Reading a minibinder interface through its substitutions

The target is a carboxymuconolactone decarboxylase-like domain-containing protein from Alphaproteobacteria, and the sequence here may be just one domain of it.

Target sequence: MSHFPSAPDLDLMALFRRYSDRGILPLLEYHDAILRSESELTVGERELIAAYVSSLNGCHFCFSAHRDHAVAWHIPPGLFGEVRIDLDHPDMPARMRPVLAFVHRLTLDPSATGPDEAQAVLDAGFSEDGLFDILSVTALFNFMNRLLEGAGIKQHVRTLDMTDEMRRKYRYTHLWKAISRGAKA

Starting design, a 69-residue minibinder: SFEDKITEKDKEILKRNYKKLGLKNLPKDPKKIKEAIYDILYFAVVYFFAGFKEIAKEVIKEAKAILKK

Structure prediction before any mutation:
Amino acid sequence: MSHFPSAPDLDLMALFRRYSDRGILPLLEYHDAILRSESELTVGERELIAAYVSSLNGCHFCFSAHRDHAVAWHIPPGLFGEVRIDLDHPDMPARMRPVLAFVHRLTLDPSATGPDEAQAVLDAGFSEDGLFDILSVTALFNFMNRLLEGAGIKQHVRTLDMTDEMRRKYRYTHLWKAISRGAKA
Amino acid sequence: SFEDKITEKDKEILKRNYKKLGLKNLPKDPKKIKEAIYDILYFAVVYFFAGFKEIAKEVIKEAKAILKK
């Protein structure tokens, strides 16, 4: 049940429609800018970060959504349990281990995030631009996890789902076409 | 080939589907019709997630029927 008494069955898209004039389009554009633009991280690796943040914050809706995108973008599906990522899995991309350690620290204790964790990311072969992209994805999904959990957004049973090919075409701003139509101009 | 099997009635259905999904004009190049059908299917699923379930189901049924030719 959502935390909005007038809308107990509120899902994410209904939330975005209800508050579409509250910066939802810029928010979707920011998702595309950091998750789908060119980066040192693959799209799959950025979706893996999004799923990991979501697992740490207990946001099961976000975890499953970003897991599915990560897998469509060639992250090994064996890394994912029901609500967890197996950090010790032998198929974990080696360069992602220091990244996920940094993401863990930044998510759970931001003020304790230190130069050693940042240096471990750089030592794995990322530039400072790559480090910035890691920061941006981590911050966005800490924001999104709080937005969804704070609104009480529930998971929906899906009778129709995207294929992996569709997920590789997916852009977050494509949702705006449907959201803005339902919001009336 | 696939595009040789596409009738004018099929093209009218695909144009209507484009309009329902807020997409630009259906490609005129016959070689791009199959790609256009996959775009219709993709955006129909996007509309389904956004809560337009009846529009999405109708469009998917029509587009899949044409794709199977």

Every structure and outcome below is inferred from computer predictions, and none is measured.

The starting design meets the target mainly through its second helix. The binder's Val45, Phe48 and Phe49 lie along a target loop running from Arg158 to Met162. Its Tyr42, Phe43 and Val46 gather around target His174, its Tyr47 and Phe52 rest against target Ala178, and its Asp39 forms a salt bridge with target Lys169. Each trial makes substitutions in the best binder so far, called the reference.

Problem: Would dropping phenylalanine 49 to leucine from the panel mean missing a better binder?

Solution: Yes, keep it; it is predicted to bind better. Phe49, on the second helix, touches target Arg158, Asp161 and Met162. Leucine keeps the arginine and methionine but leaves the aspartate, and binder Tyr42 loses a hydrogen bond to the backbone of target Arg171. These losses don't explain the gain, though a smaller hydrophobic side chain may fit the loop more easily. This variant becomes the reference.

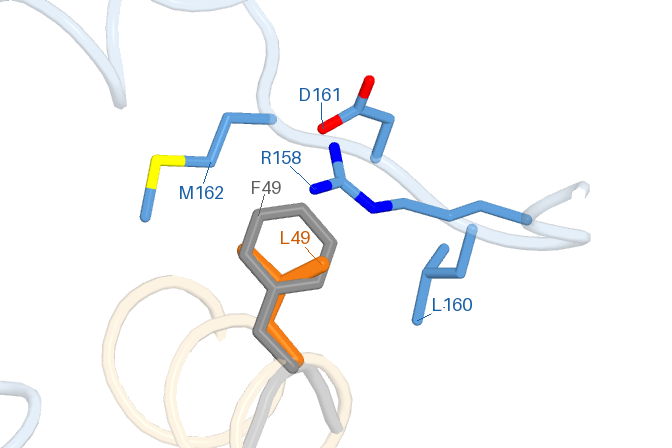
Phenylalanine 49 (old, gray) to leucine (new, orange), with target Arg158, Leu160, Asp161 and Met162 in blue. Each close-up shows one of several predicted models, with close polar atoms joined by dashes; the description keeps to bonds found in a majority of the models.

Problem: Does the lysine 20 to arginine variant still hold onto the target as well as before?

Solution: Yes, about as well, by prediction. In the reference, Lys20 on the first helix has no consistent target contact. Arginine keeps the positive charge and makes a backbone hydrogen bond to target Arg181, which apparently adds little. The reference stays.

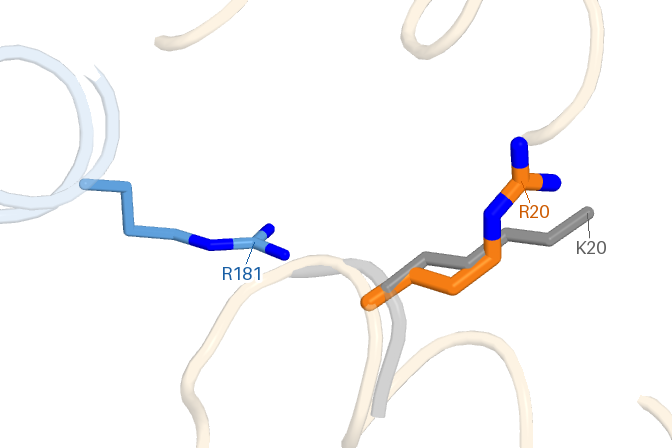
Lysine 20 to arginine, beside target Arg181.

Problem: Is leucine 49 to tyrosine, with isoleucine 60 to threonine, a stronger binder, a weaker binder, or no change?

Solution: A weaker predicted binder. Tyr49 keeps leucine's contacts with target Arg158 and Met162 and adds hydrogen bonds to target Asp161 and the Met162 backbone. Position 60, on the third helix, only grazes target Leu160 either way. Elsewhere, binder Phe48 gains target Thr159, while binder Phe52 loses target Gly182. Extra hydrogen bonds need not pay, since polar groups give up water to form them, but either substitution could be responsible. Neither is kept.

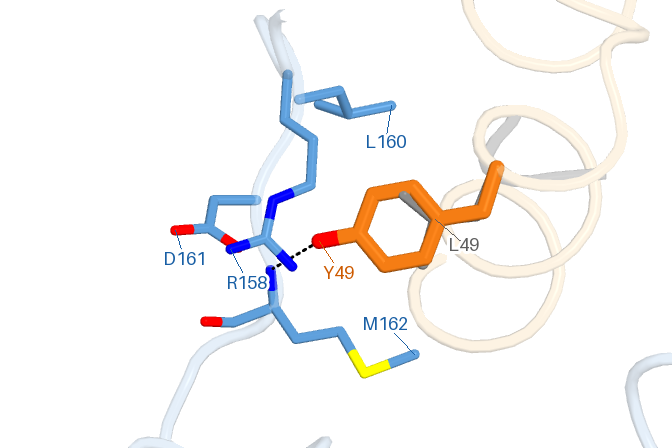
Leucine 49 to tyrosine, with target Arg158, Leu160, Asp161 and Met162.

Problem: Following valine 45 to aspartate and phenylalanine 52 to lysine, how does the binder compare with the reference?

Solution: It is predicted to bind far worse, with no reliable placement on the target. In the reference, Val45 nestles among target Leu160, Met162 and Met166, and Phe52, in the loop after the second helix, touches target Gly182. Putting charges at these nonpolar contacts is plausibly costly, though the two effects cannot be separated.

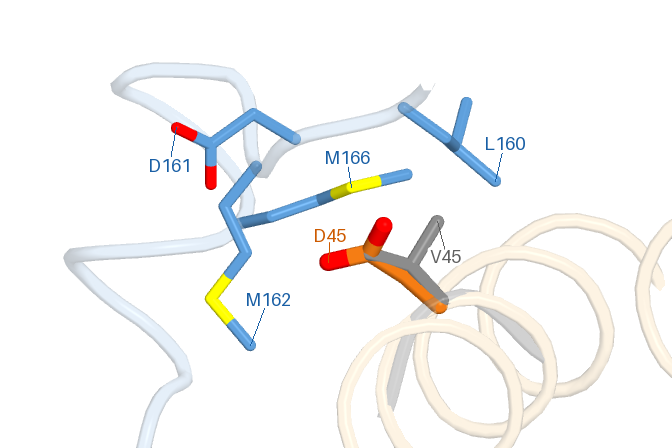
Valine 45 to aspartate, laid onto the reference pose, with target Leu160, Asp161, Met162 and Met166.

Problem: Would passing over tyrosine 42 to glutamate, with tyrosine 47 to tryptophan, mean missing a better binder?

Solution: No, drop it; predicted binding declines sharply, and the binder's position becomes uncertain. The reference's Tyr42 touches target Met162, Met166, Lys169, Tyr170 and His174, and hydrogen bonds to that histidine. Its Tyr47 rests on target Ala178. Glutamate may leave the first site underfilled, or tryptophan may crowd the second.

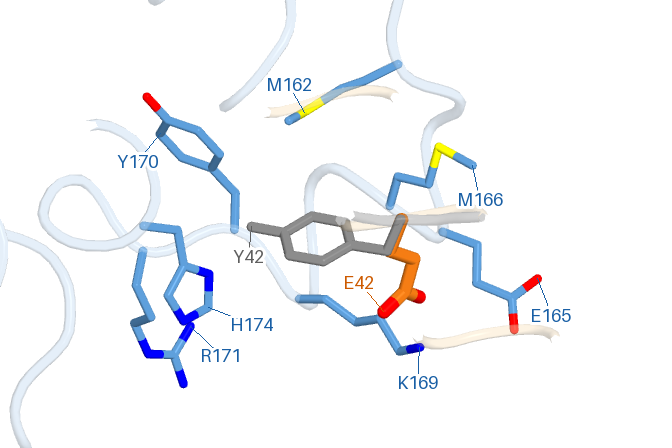
Tyrosine 42 to glutamate, laid onto the reference pose, near target Met166, Lys169, Tyr170 and His174.

Problem: With tyrosine 42 to methionine alone, does the binder hold on as well as before?

Solution: No, it is expected to hold on far less well, and no dependable complex emerges. This time position 42 is isolated. Methionine is hydrophobic but has neither the ring that fills the site by target Met166 and Tyr170 nor the hydroxyl for target His174. One or both seem important, and Tyr42 stays.

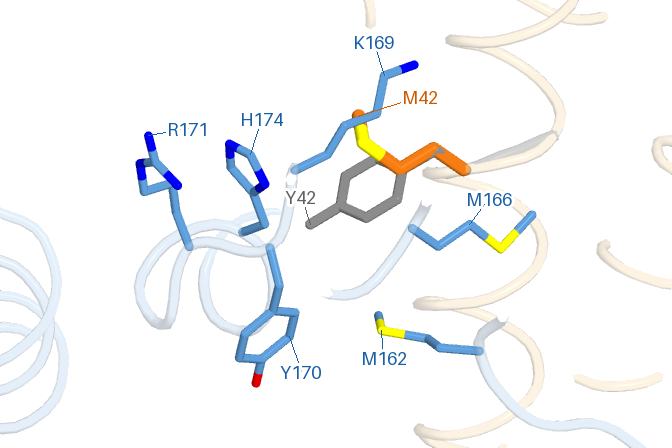
Tyrosine 42 to methionine, laid onto the reference pose, near target Met166, Lys169, Tyr170 and His174.

Problem: Which bin does valine 45 to tyrosine belong in: stronger binder, weaker binder, or no change?

Solution: Weaker binder, as modelled. Tyr45 keeps valine's contacts with target Leu160, Met162 and Met166 and also reaches target Asp161, while binder Tyr42 regains its hydrogen bond to the target's Arg171 backbone. Given the decline despite added contacts, this hydrophobic patch may prefer a compact, nonpolar side chain.

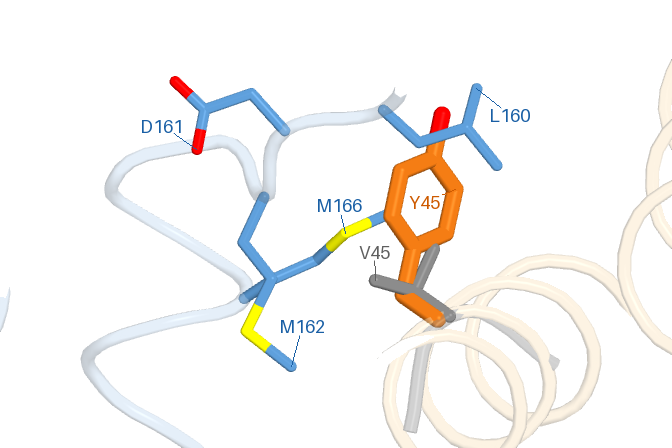
Valine 45 to tyrosine, with target Leu160, Asp161, Met162 and Met166.

Problem: Following tyrosine 38 to arginine, how does binding compare with the reference?

Solution: It is predicted to be comparable. Both side chains, on the second helix, only brush target Lys169, so the position seems too peripheral for the new charge to matter. The reference keeps Tyr38.

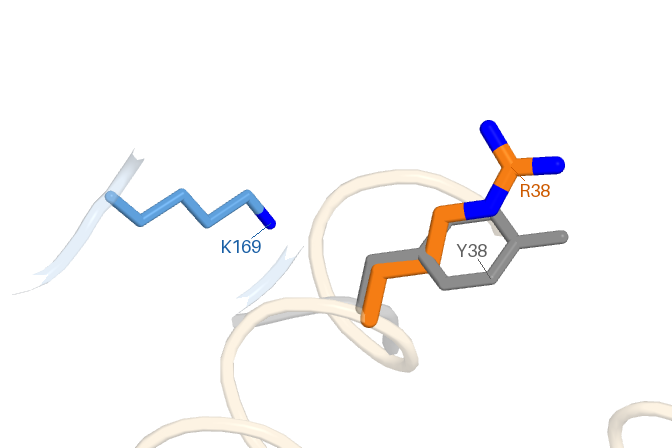
Tyrosine 38 to arginine, beside target Lys169.

Problem: Would dropping asparagine 17 to glutamate, with lysine 20 to arginine, mean missing a better binder?

Solution: Yes, keep it; predicted binding improves. Position 17, on the first helix, has no lasting target contact before or after. Arg20 reaches target Ala185, where lysine had no regular partner. Elsewhere, binder Tyr47, Phe52 and Ile55 gain contacts with target Gly182, Arg17 and Ala185, respectively. Arginine alone made little difference, so Glu17 seems to contribute, perhaps by positioning Arg20 one helical turn away, although it is not tried alone. Both substitutions join Leu49 in the reference.

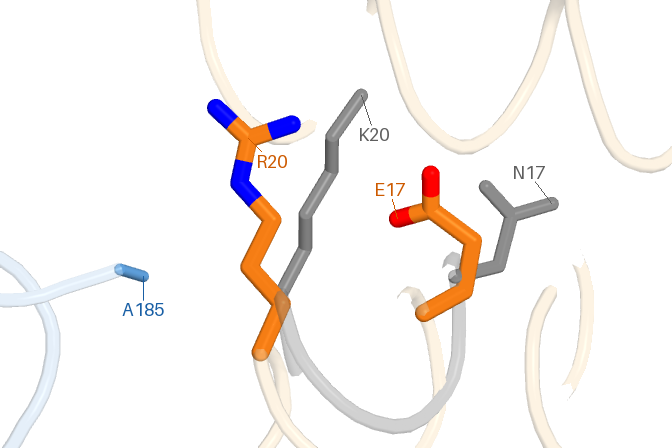
Lysine 20 to arginine and asparagine 17 to glutamate, with target Ala185.

Problem: With tyrosine 38 to tryptophan and phenylalanine 52 to arginine, does the binder still hold on as well?

Solution: No, its predicted hold is far weaker, and it cannot be placed with confidence. The reference's Tyr38 only skims target Lys169, whereas its Phe52 lies against target Arg17 and Gly182. An arginine at 52 could be repelled by the target's arginine, though the bulky tryptophan may share the blame.

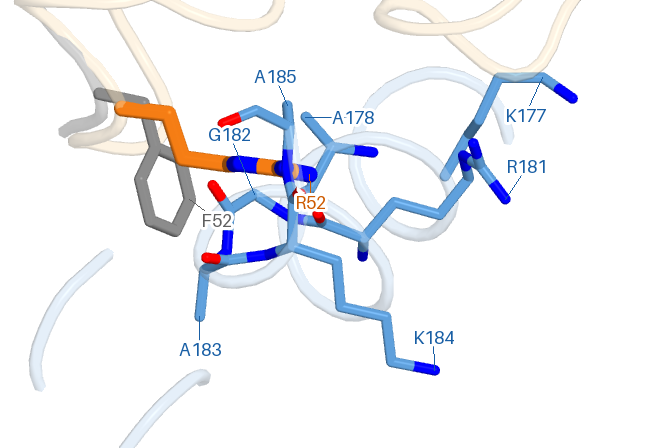
Phenylalanine 52 to arginine, laid onto the reference pose, near target Ala178, Arg181 and Gly182.

Problem: Does tyrosine 47 to glutamate sort as a stronger binder, a weaker binder, or no change?

Solution: A weaker binder, by prediction. Tyr47 covers target Ala178 and Gly182, while glutamate instead forms a salt bridge with target Arg181. Binder Leu21 gains a backbone hydrogen bond to that arginine, and binder Phe52 reaches target Ile179. However, binder Arg20 leaves target Ala185 and sits near the like-charged Arg181, and binder Phe43 and Val45 lose target Lys177 and Leu160, respectively. The salt bridge apparently cannot repay the lost packing.

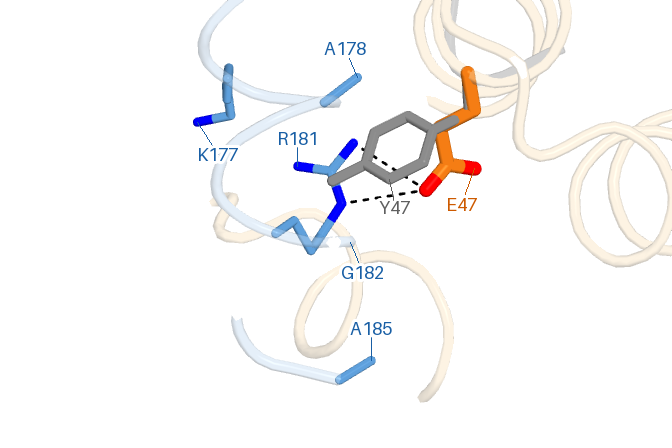
Tyrosine 47 to glutamate, near target Ala178, Arg181 and Gly182.

Problem: Following lysine 24 to glutamate and phenylalanine 52 to lysine, how does the binder compare with the reference?

Solution: Computed binding is far worse, with no trustworthy arrangement of the two proteins. The reference's Lys24 sits in a loop without a regular target partner, while its Phe52 touches target Arg17 and Gly182. A positive charge at 52 again accompanies a large loss, which is suggestive, but it always comes with another substitution.

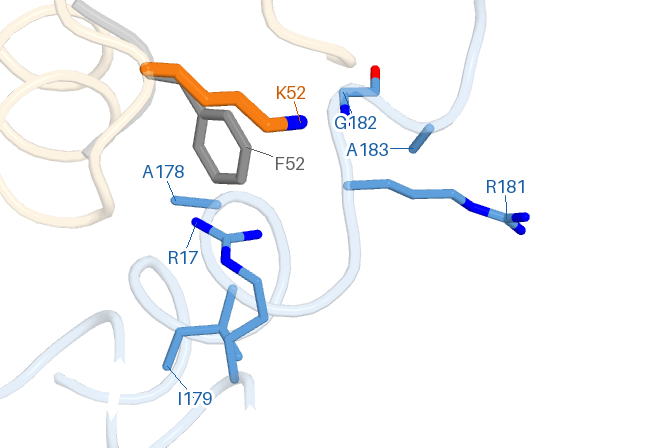
Phenylalanine 52 to lysine, near target Arg17, Ala178, Arg181 and Gly182.

Problem: Would leaving out glycine 22 to leucine, with phenylalanine 48 to histidine, mean missing a better binder?

Solution: No, drop it; predicted binding falls steeply and the docking is unresolved. In the reference, Gly22 makes a backbone hydrogen bond from a loop to target Lys177, and Phe48 leans on target Leu160. Leucine may disfavor a loop shape that glycine allows, and histidine is a more polar partner for the target's leucine. Either could account for the loss.

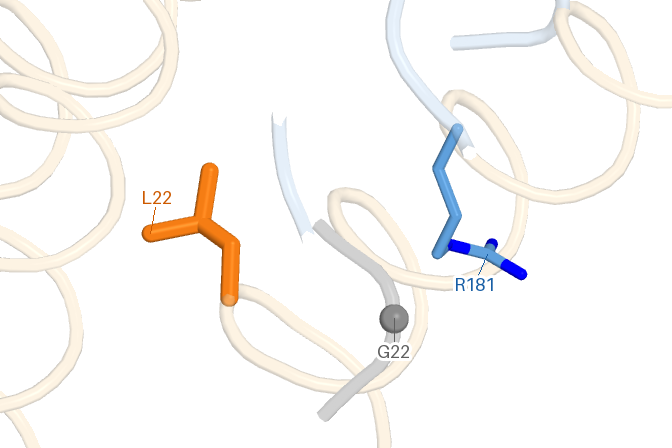
Glycine 22 to leucine, laid onto the reference pose, with target Arg181.

Problem: After arginine 20 to lysine and phenylalanine 43 to leucine, does the binder hold on as well as before?

Solution: No, it is modelled to hold on far less well, without a convincing bound position. The reference's Arg20 touches target Ala185, and its Phe43 lies against target His174 and Lys177. Earlier designs tolerate Lys20, so suspicion falls on the lost aromatic ring, but those designs lack Glu17 and the case is unproven.

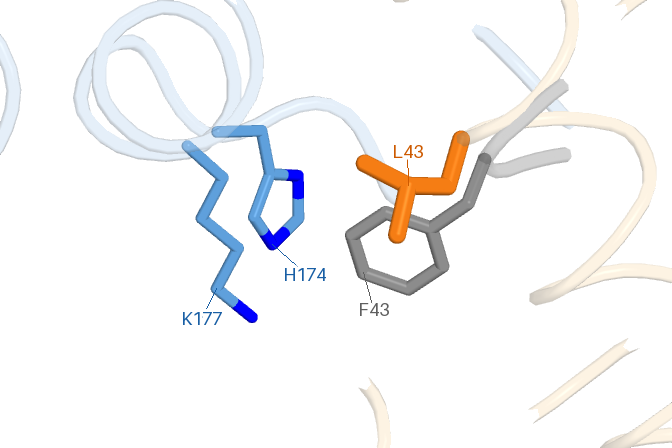
Phenylalanine 43 to leucine, with target His174 and Lys177.

Problem: Where does tyrosine 47 to isoleucine, with phenylalanine 52 to glutamine, belong: stronger binder, weaker binder, or no change?

Solution: A far weaker predicted binder, too uncertain in position to read new contacts from. In the reference both rings touch target Gly182, with Tyr47 also on target Ala178 and Phe52 on target Arg17. Flat rings suit the surface beside small residues, and branched isoleucine or polar glutamine may cover it poorly. The reference stands.

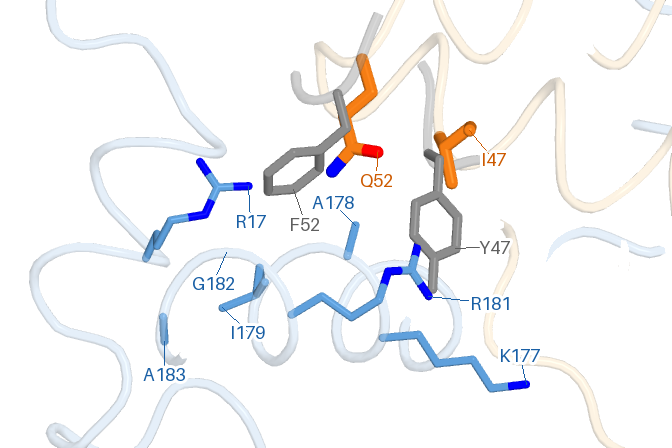
Phenylalanine 52 to glutamine and tyrosine 47 to isoleucine, near target Arg17, Ala178 and Gly182.

The best design overall carries asparagine 17 to glutamate, lysine 20 to arginine and phenylalanine 49 to leucine. It is predicted to bind far better than the start, with a confidently modelled interface.

Final sequence: SFEDKITEKDKEILKREYKRLGLKNLPKDPKKIKEAIYDILYFAVVYFLAGFKEIAKEVIKEAKAILKK

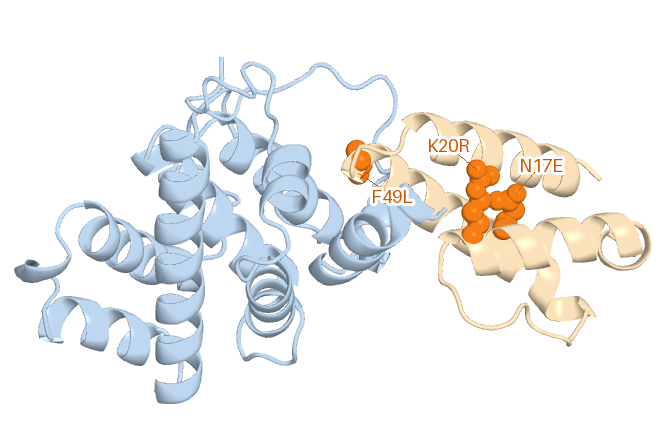
The final complex, with the target pale blue, the binder pale orange and side chains that differ from the start as orange spheres.

For this target, the predictions favor a largely hydrophobic helix with carefully sized side chains. The clearest evidence supports binder Tyr42 beside target His174, a compact Val45 against target Leu160, Met162 and Met166, and leucine over phenylalanine at binder position 49. Binder Tyr47 does better covering target Ala178 and Gly182 than glutamate does forming a salt bridge, and the Glu17 and Arg20 pair helps at the binder's edge. Paired substitutions suggest, less firmly, keeping the binder's aromatic rings at 43, 48 and 52 and its glycine at 22.

The predictions argue against methionine at binder position 42, tyrosine at 45 and, more tentatively, a negative charge at 45 or a positive one at 52. They also caution against trading well-fitted nonpolar packing for an extra hydrogen bond or salt bridge.